# Mutating a minibinder against Lentzea Immunity protein 7

The binder covers a mostly helical surface of Immunity protein 7 from Lentzea, where aromatic and aliphatic side chains lie between acidic residues and adjoining loops. It is a 90-residue minibinder that meets this surface with helices 1 and 3. All structures and binding outcomes here are computed, and none comes from experiment.

Target sequence: MPEQPSPHRQKHRQMQWSIGVLGDFVWMNLPEARPFLAERIAAEVEEAIDHDRELQPIQPMDTARDVLWYPLIQPALDAEPMDEEWVTRLLRIVREAWELEPPPWEDTRYGLRVYVLENLDVPDYLPIVERLDPALHAVIRNVIGS

Starting binder: MIEYKFKDKKFELTEREAKFAKKMYELVTSFVAQAPNNKDFKEELEELLLDLLEILSELSKEGLNSDDLKEILKIFVAAIAAIIFELKNS

Co-folded model of the target and the binder:
Amino acid sequence: MPEQPSPHRQKHRQMQWSIGVLGDFVWMNLPEARPFLAERIAAEVEEAIDHDRELQPIQPMDTARDVLWYPLIQPALDAEPMDEEWVTRLLRIVREAWELEPPPWEDTRYGLRVYVLENLDVPDYLPIVERLDPALHAVIRNVIGS
Amino acid sequence: MIEYKFKDKKFELTEREAKFAKKMYELVTSFVAQAPNNKDFKEELEELLLDLLEILSELSKEGLNSDDLKEILKIFVAAIAAIIFELKNS
Repeated sequence: MPEQPSPHRQKHRQMQWSIGVLGDFVWMNLPEARPFLAERIAAEVEEAIDHDRELQPIQPMDTARDVLWYPLIQPALDAEPMDEEWVTRLLRIVREAWELEPPPWEDTRYGLRVYVLENLDVPDYLPIVERLDPALHAVIRNVIGS
Repeated sequence: MIEYKFKDKKFELTEREAKFAKKMYELVTSFVAQAPNNKDFKEELEELLLDLLEILSELSKEGLNSDDLKEILKIFVAAIAAIIFELKNS
């Protein structure tokens, strides 16, 4: 049976287009992400035009992948020398985002797990996370396992 | 070129520019609906949309390419979000 709890056509509950709870959090708390979030929104506008469809909300996976991981977290971890203050700040943002309370149709934890936590759980990065944010390291261990 | 009307003003836009304008209106409308005291911000966001239309109309005379439209869109998305952020913190 198809599930459609919030079709885009309802007017009273389903609300307008949005960037979601994760997107709002990132915009408000990580100014360095704003150009990449704007780029992701612009890409959605272009896709909607090209496919003659309504705007779709920015999903948590899109934000985690296209705003956090590839443009910010991965380059910060790969930098030589690594800017430890910057990496520490990025890790804190991820840990705080993990504790957000999104509505049921926004799976923020899944997006963060797939595109951030699993990518951190590799030999090159995991020791950095353990050193700079032990609490986030514990989250990774608990969510992904040993 | 097509004629695009907004707030009693007329703008001559390419077909693609008019589609951008319509989607930007959707964005503005969505953000206004999310603002708790949106009367003053509605007017401010509508003025921003008028600025976009003027810019698109002027640049269409010079042959605006797809990359130029993306950059303009990113600028206006950032401006819209900054207005909403200011509202949430005031």

Every mutation is in the binder, and each trial is built on and compared with the current lead, the best design so far.

## Trial 1: A81->L

A81, in helix 3, rests against target W27. The A81->L variant is predicted to bind more tightly than the starting design and becomes the current lead. Leucine keeps W27 and reaches target I41, while binder F85 gains contact with target D24. The larger side chain probably fills hydrophobic space that alanine leaves open.

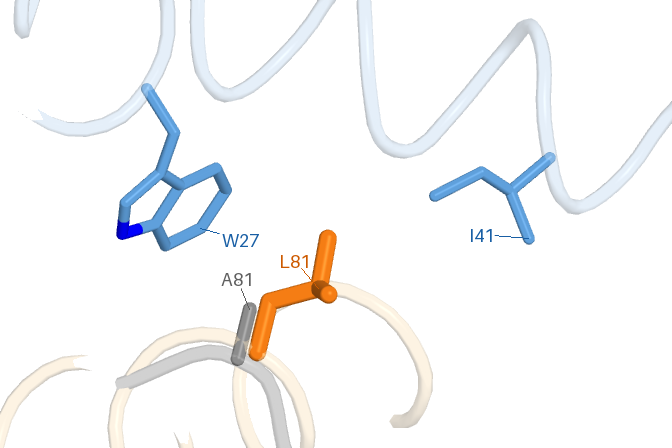
A81->L beside target W27 and I41, with the old side chain gray, the new one orange and target residues blue. Only one of the repeated predictions is pictured each time, with dashes for its possible hydrogen bonds; the text follows the consensus of the predictions, so the two can differ.

## Trial 2: E26->K + K70->P

E26 in helix 1 grazes target L55, and K70 in helix 3 lies against target E46. With both mutations, predicted binding is compromised, and neither is kept. K26 now packs against L55 and P70 still touches E46. Proline may strain the helix and removes a positive charge beside an acid, though the two mutations cannot be separated.

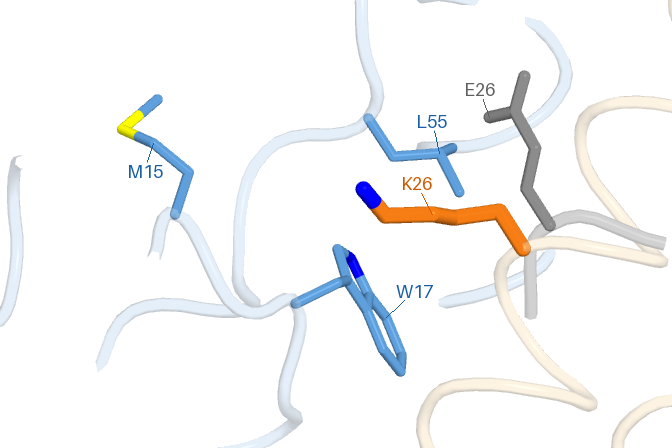
E26->K with target M15, W17 and L55.

## Trial 3: L27->H

L27, in helix 1, contacts target W17 and L55. Variant L27->H behaves as a severely compromised binder in the model and is dropped. Histidine retains only L55. Binder S30 also loses its hydrogen bond to the W17 backbone, and binder K23 and L73 lose target V45 and A42, respectively. A polar ring seems to fit this hydrophobic site poorly enough to unsettle both helices.

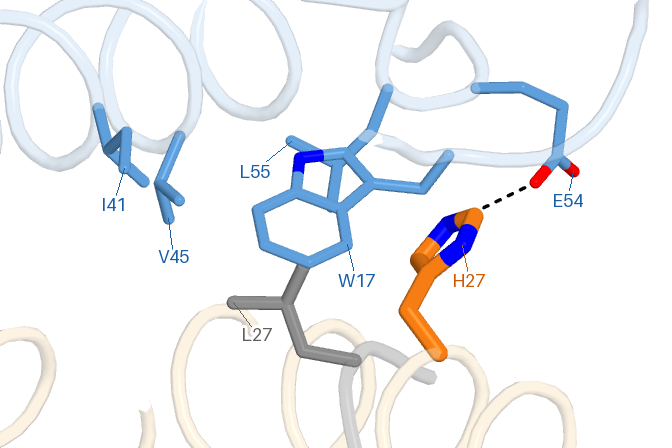
L27->H among target W17, I41, V45, E54 and L55.

## Trial 4: S30->V + V77->S + L81->D

S30 in helix 1 hydrogen-bonds to the backbone of target W17. In helix 3, V77 contacts target A38 and I41, and L81 contacts target W27 and I41. Against the current lead, these mutations are predicted to leave a far poorer binder, and they are discarded. No reliable bound arrangement emerges. Valine lacks serine's hydroxyl, while a new hydroxyl and a charge face hydrophobic surface, so any of the three could contribute.

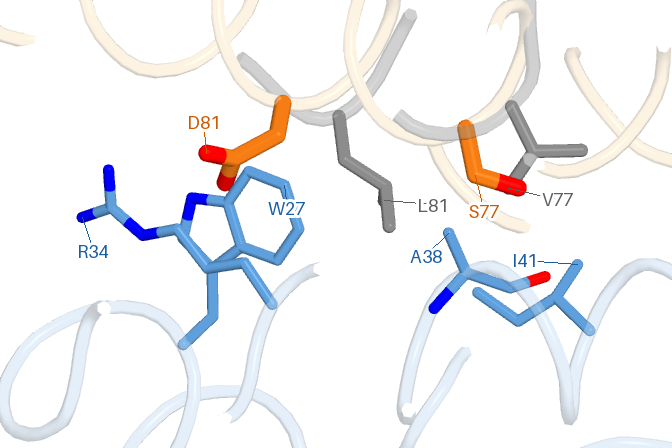
L81->D and V77->S, overlaid on the earlier design's pose, with target W27, R34, A38 and I41.

## Trial 5: F20->E + F31->I

In helix 1, F20 covers target V45, E46 and I49, and F31 touches target W17. This variant is expected to bind far less tightly than the current lead and is rejected. The model cannot place it on the target with confidence. Glutamate would bring negative charge near E46, and isoleucine removes an aromatic partner of W17, but their shares are unknown.

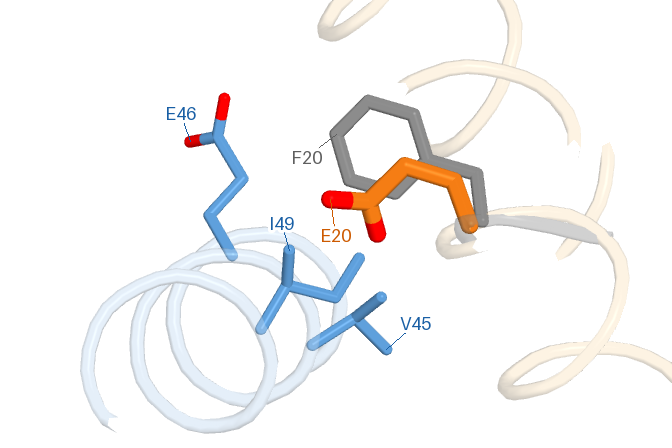
F20->E, overlaid on the earlier design's pose, with target V45, E46 and I49.

## Trial 6: K70->R

K70 sits against target E46. With K70->R, predicted binding is essentially unaffected, so lysine stays. Arginine forms a salt bridge with E46 and also reaches target A42 and A43. The extra contacts bring no clear benefit, perhaps because solvent competes for the charged groups.

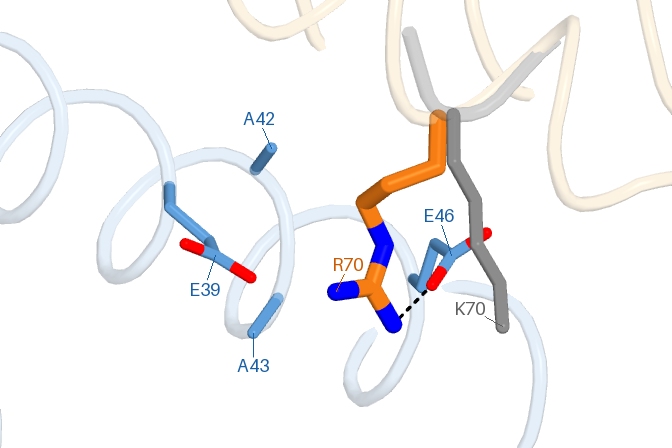
K70->R near target E39, A42, A43 and E46.

## Trial 7: L27->I

L27 lies against target W17 and L55. Variant L27->I is modelled as an improved binder and becomes the current lead. Isoleucine keeps both partners, and binder S30 now packs against W17. Unlike histidine, it preserves the aliphatic character of the position, and its branching may seat helix 1 better against the tryptophan.

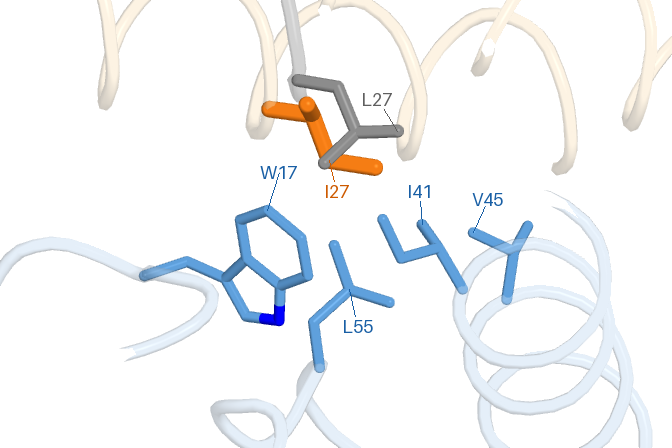
L27->I among target W17, I41, V45 and L55.

## Trial 8: R16->K + L73->Y + F85->K

R16 in helix 1 forms salt bridges with target E46 and D50. In helix 3, L73 contacts target A42 and V45, and F85 spans target I19, D24, W27 and M28. Together the mutations are predicted to make a much poorer binder, and none is retained. K16 keeps only E46, Y73 has no stable partner, and K85 holds only W27 and M28. All three give up contacts, so the cost may be shared.

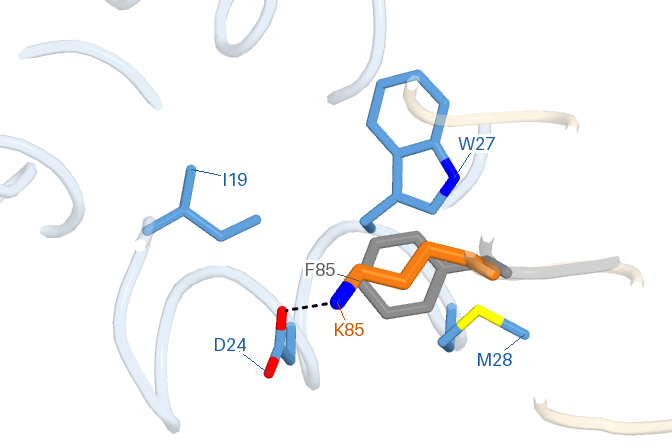
F85->K with target I19, D24, W27 and M28.

## Trial 9: R16->K + I27->Q + A82->L

R16 pairs with target E46 and D50, I27 contacts target W17 and L55, and A82 in helix 3 just brushes target W27. The variant's computed binding is far weaker than the current lead's, and it is set aside. Its position on the target is uncertain. A polar residue at 27 is a plausible cause, given the histidine result, but a shorter cation at 16 or crowding at 82 may also matter.

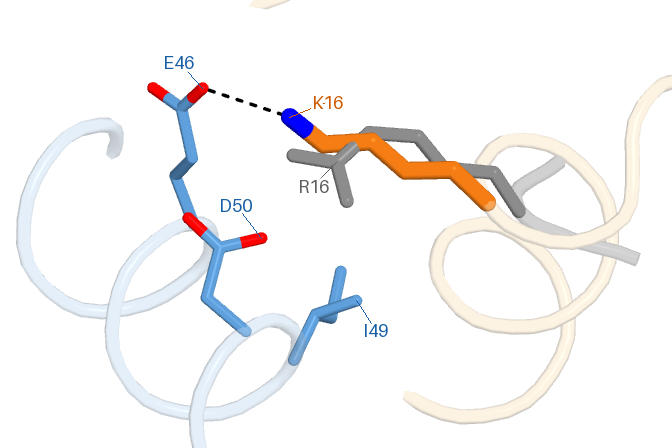
R16->K near target E46, I49 and D50.

## Trial 10: S90->A

S90, the binder's last residue, has no persistent target contact. S90->A would probably leave binding as it is, and it is not adopted. Alanine also makes no lasting contact, consistent with a terminus outside the interface.

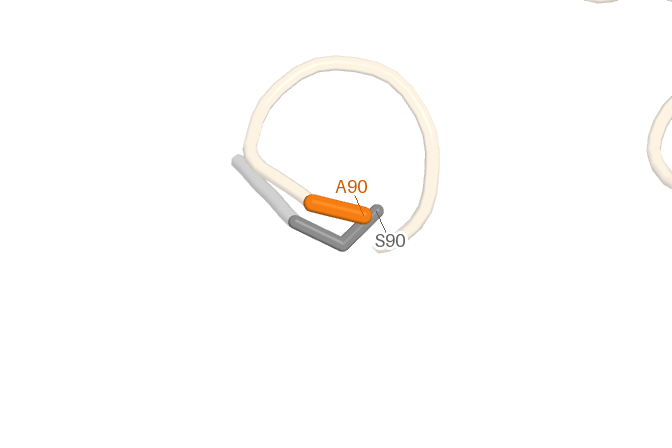
S90->A, with no target residue close enough to draw.

## Trial 11: A78->Y + N89->Q

In helix 3, A78 only skims target W27 and A38, while N89 touches target M28. The variant behaves as an improved binder in the prediction, and both mutations enter the current lead. Y78 packs against target W27, R34, P35 and A38, and Q89 keeps M28, although binder K70 loses a salt bridge with target E46. The ring's broad coverage is the likelier explanation, but neither mutation is tested alone.

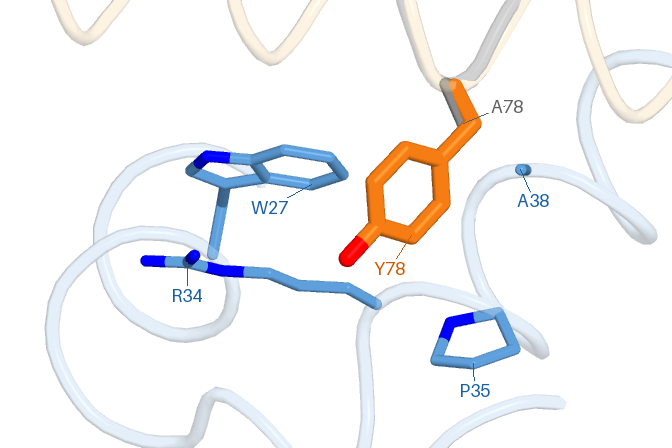
A78->Y against target W27, R34, P35 and A38.

## Trial 12: R16->Y + E26->N + V77->I

R16 forms a salt bridge with target D50, E26 lightly touches target L55, and V77 contacts target A38 and I41. Against the current lead, the predicted result is a poorer binder, which is not kept. Y16 trades the salt bridge for packing on target I49, N26 contacts L55, I77 adds target A42, and binder K23 gains target A48. The lost charge pair may outweigh the added packing, or isoleucine may crowd its site.

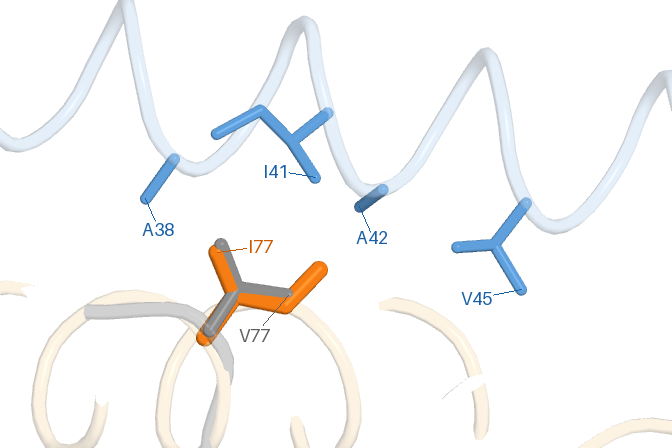
V77->I with target A38, I41, A42 and V45.

## Trial 13: K23->L + F41->V

K23 in helix 1 lies along target V45, I49 and L55 and hydrogen-bonds to the backbone of target R53. Binder F41, in helix 2, has no regular target partner. This variant is predicted to bind about as tightly as the current lead, which stands. L23 keeps the packing without the hydrogen bond, and V41 remains outside the interface. Lysine's hydrocarbon stem may therefore matter more here than its amine.

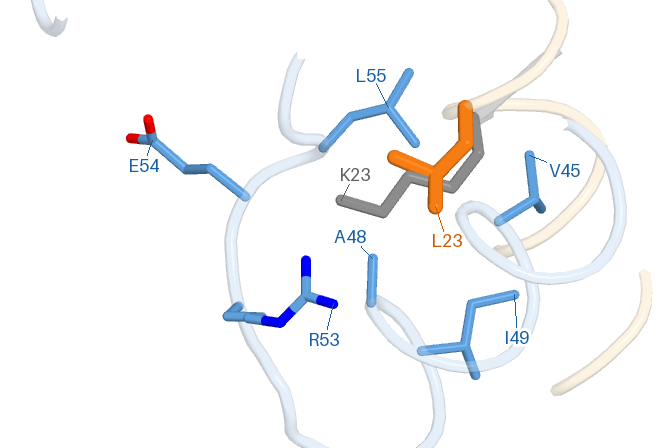
K23->L with target V45, A48, I49, R53, E54 and L55.

## Trial 14: E26->Q + L52->Y + K88->R

E26 grazes target L55, L52 in helix 2 has no lasting target contact, and K88 in helix 3 only just reaches target D24. With these mutations, computed binding improves, and all three are carried forward. R88 forms a salt bridge with D24, Q26 brushes target E54 and L55, and Y52 stays off the interface. Binder K70 regains its salt bridge with target E46, while binder L81 loses target I41. Better charge matching with an acidic surface could explain the gain, though no mutation is isolated.

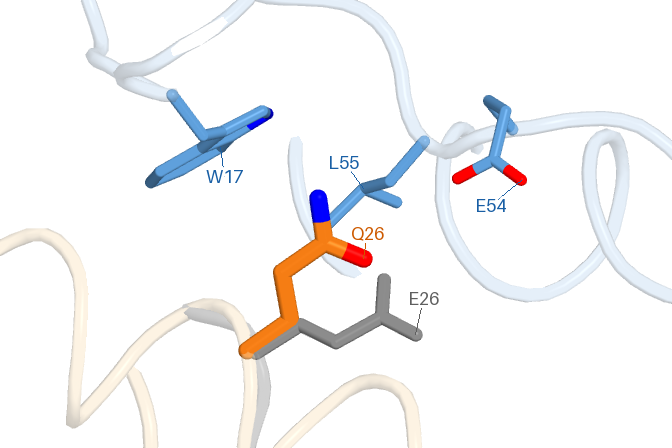
E26->Q near target W17, E54 and L55.

## Trial 15: K5->E

K5, in strand 1, makes no consistent contact with the target. Variant K5->E is modelled as equivalent to the current lead and is not taken up. Glutamate likewise has no partner, so the charge reversal is probably too remote to matter.

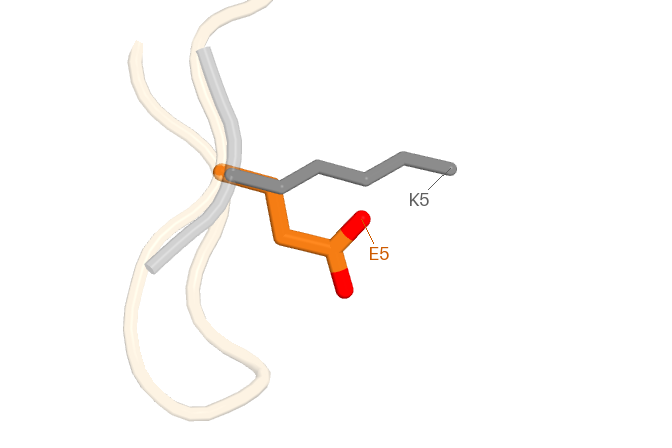
K5->E, with no target residue within drawing range.

## Trial 16: I55->T

Binder I55, in helix 2, has no stable target contact. Against the current lead, I55->T is predicted to make little difference, and isoleucine remains. Threonine does not engage the target either, and its added polarity appears tolerated.

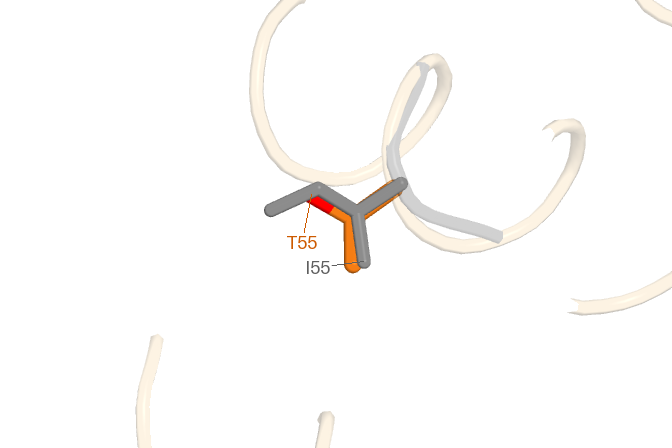
I55->T, with no target residue near enough to show.

## Trial 17: K70->R + F85->V

K70 packs against target E46 and forms a salt bridge with it, while F85 covers target I19, D24, W27 and M28. The variant is expected to bind far less tightly than the current lead and is rejected. R70 keeps the salt bridge and touches target A43, but V85 retains only W27. Among other binder residues, L81 gains a backbone hydrogen bond to W27, and R88 replaces Q89 against M28. Since K70->R alone has little predicted effect in trial 6, loss of the phenyl ring is the probable cause.

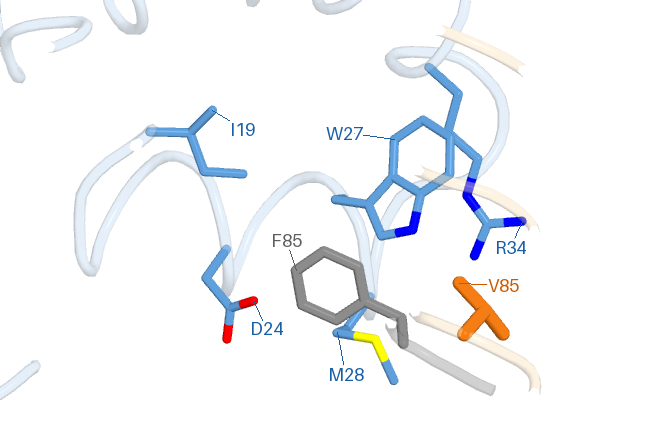
F85->V with target I19, D24, W27, M28 and R34.

## The final design

The best design is that of trial 14, carrying E26->Q + L27->I + L52->Y + A78->Y + L81->L in place of the original alanine + K88->R + N89->Q. It is predicted to bind far better than the starting design, with a confidently modelled interface.

Final binder: MIEYKFKDKKFELTEREAKFAKKMYQIVTSFVAQAPNNKDFKEELEELLLDYLEILSELSKEGLNSDDLKEILKIFVYAILAIIFELRQS

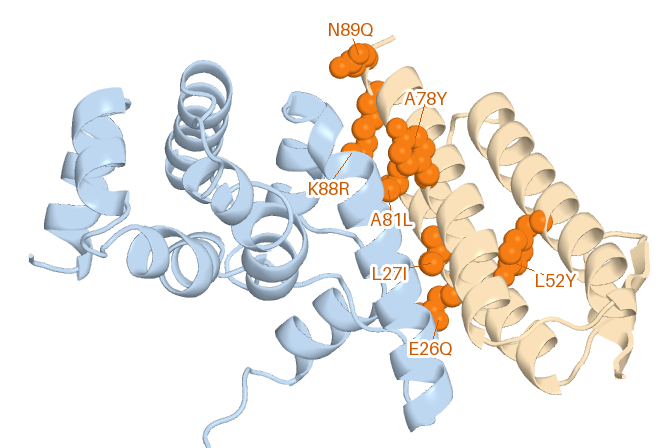
The final complex, with the target pale blue, the binder pale orange and side chains that differ from the start as orange spheres.

## What the predictions favor

The predictions favor hydrophobic coverage of the target's two tryptophans. Around target W17, binder position 27 prefers isoleucine to leucine, supported by S30 and F31. Around target W27, leucine at binder position 81 improves on alanine, and the rings of Y78 and F85 cover broad patches. Binder F20, L73 and V77 cover the stretch from target A38 to I49. Only the gains at 27 and 81 rest on single mutations.

Positive side chains appear to suit the target's acids, with binder R16 at D50, K70 at E46 and R88 at D24. Position 23 seems to accept lysine or leucine, and the single changes at 5, 55 and 90 matter little.

The predictions argue against polar residues at binder position 27 and, on evidence from combined mutations, against replacing F85 or R16, placing acids at 20 or 81, and putting proline in helix 3.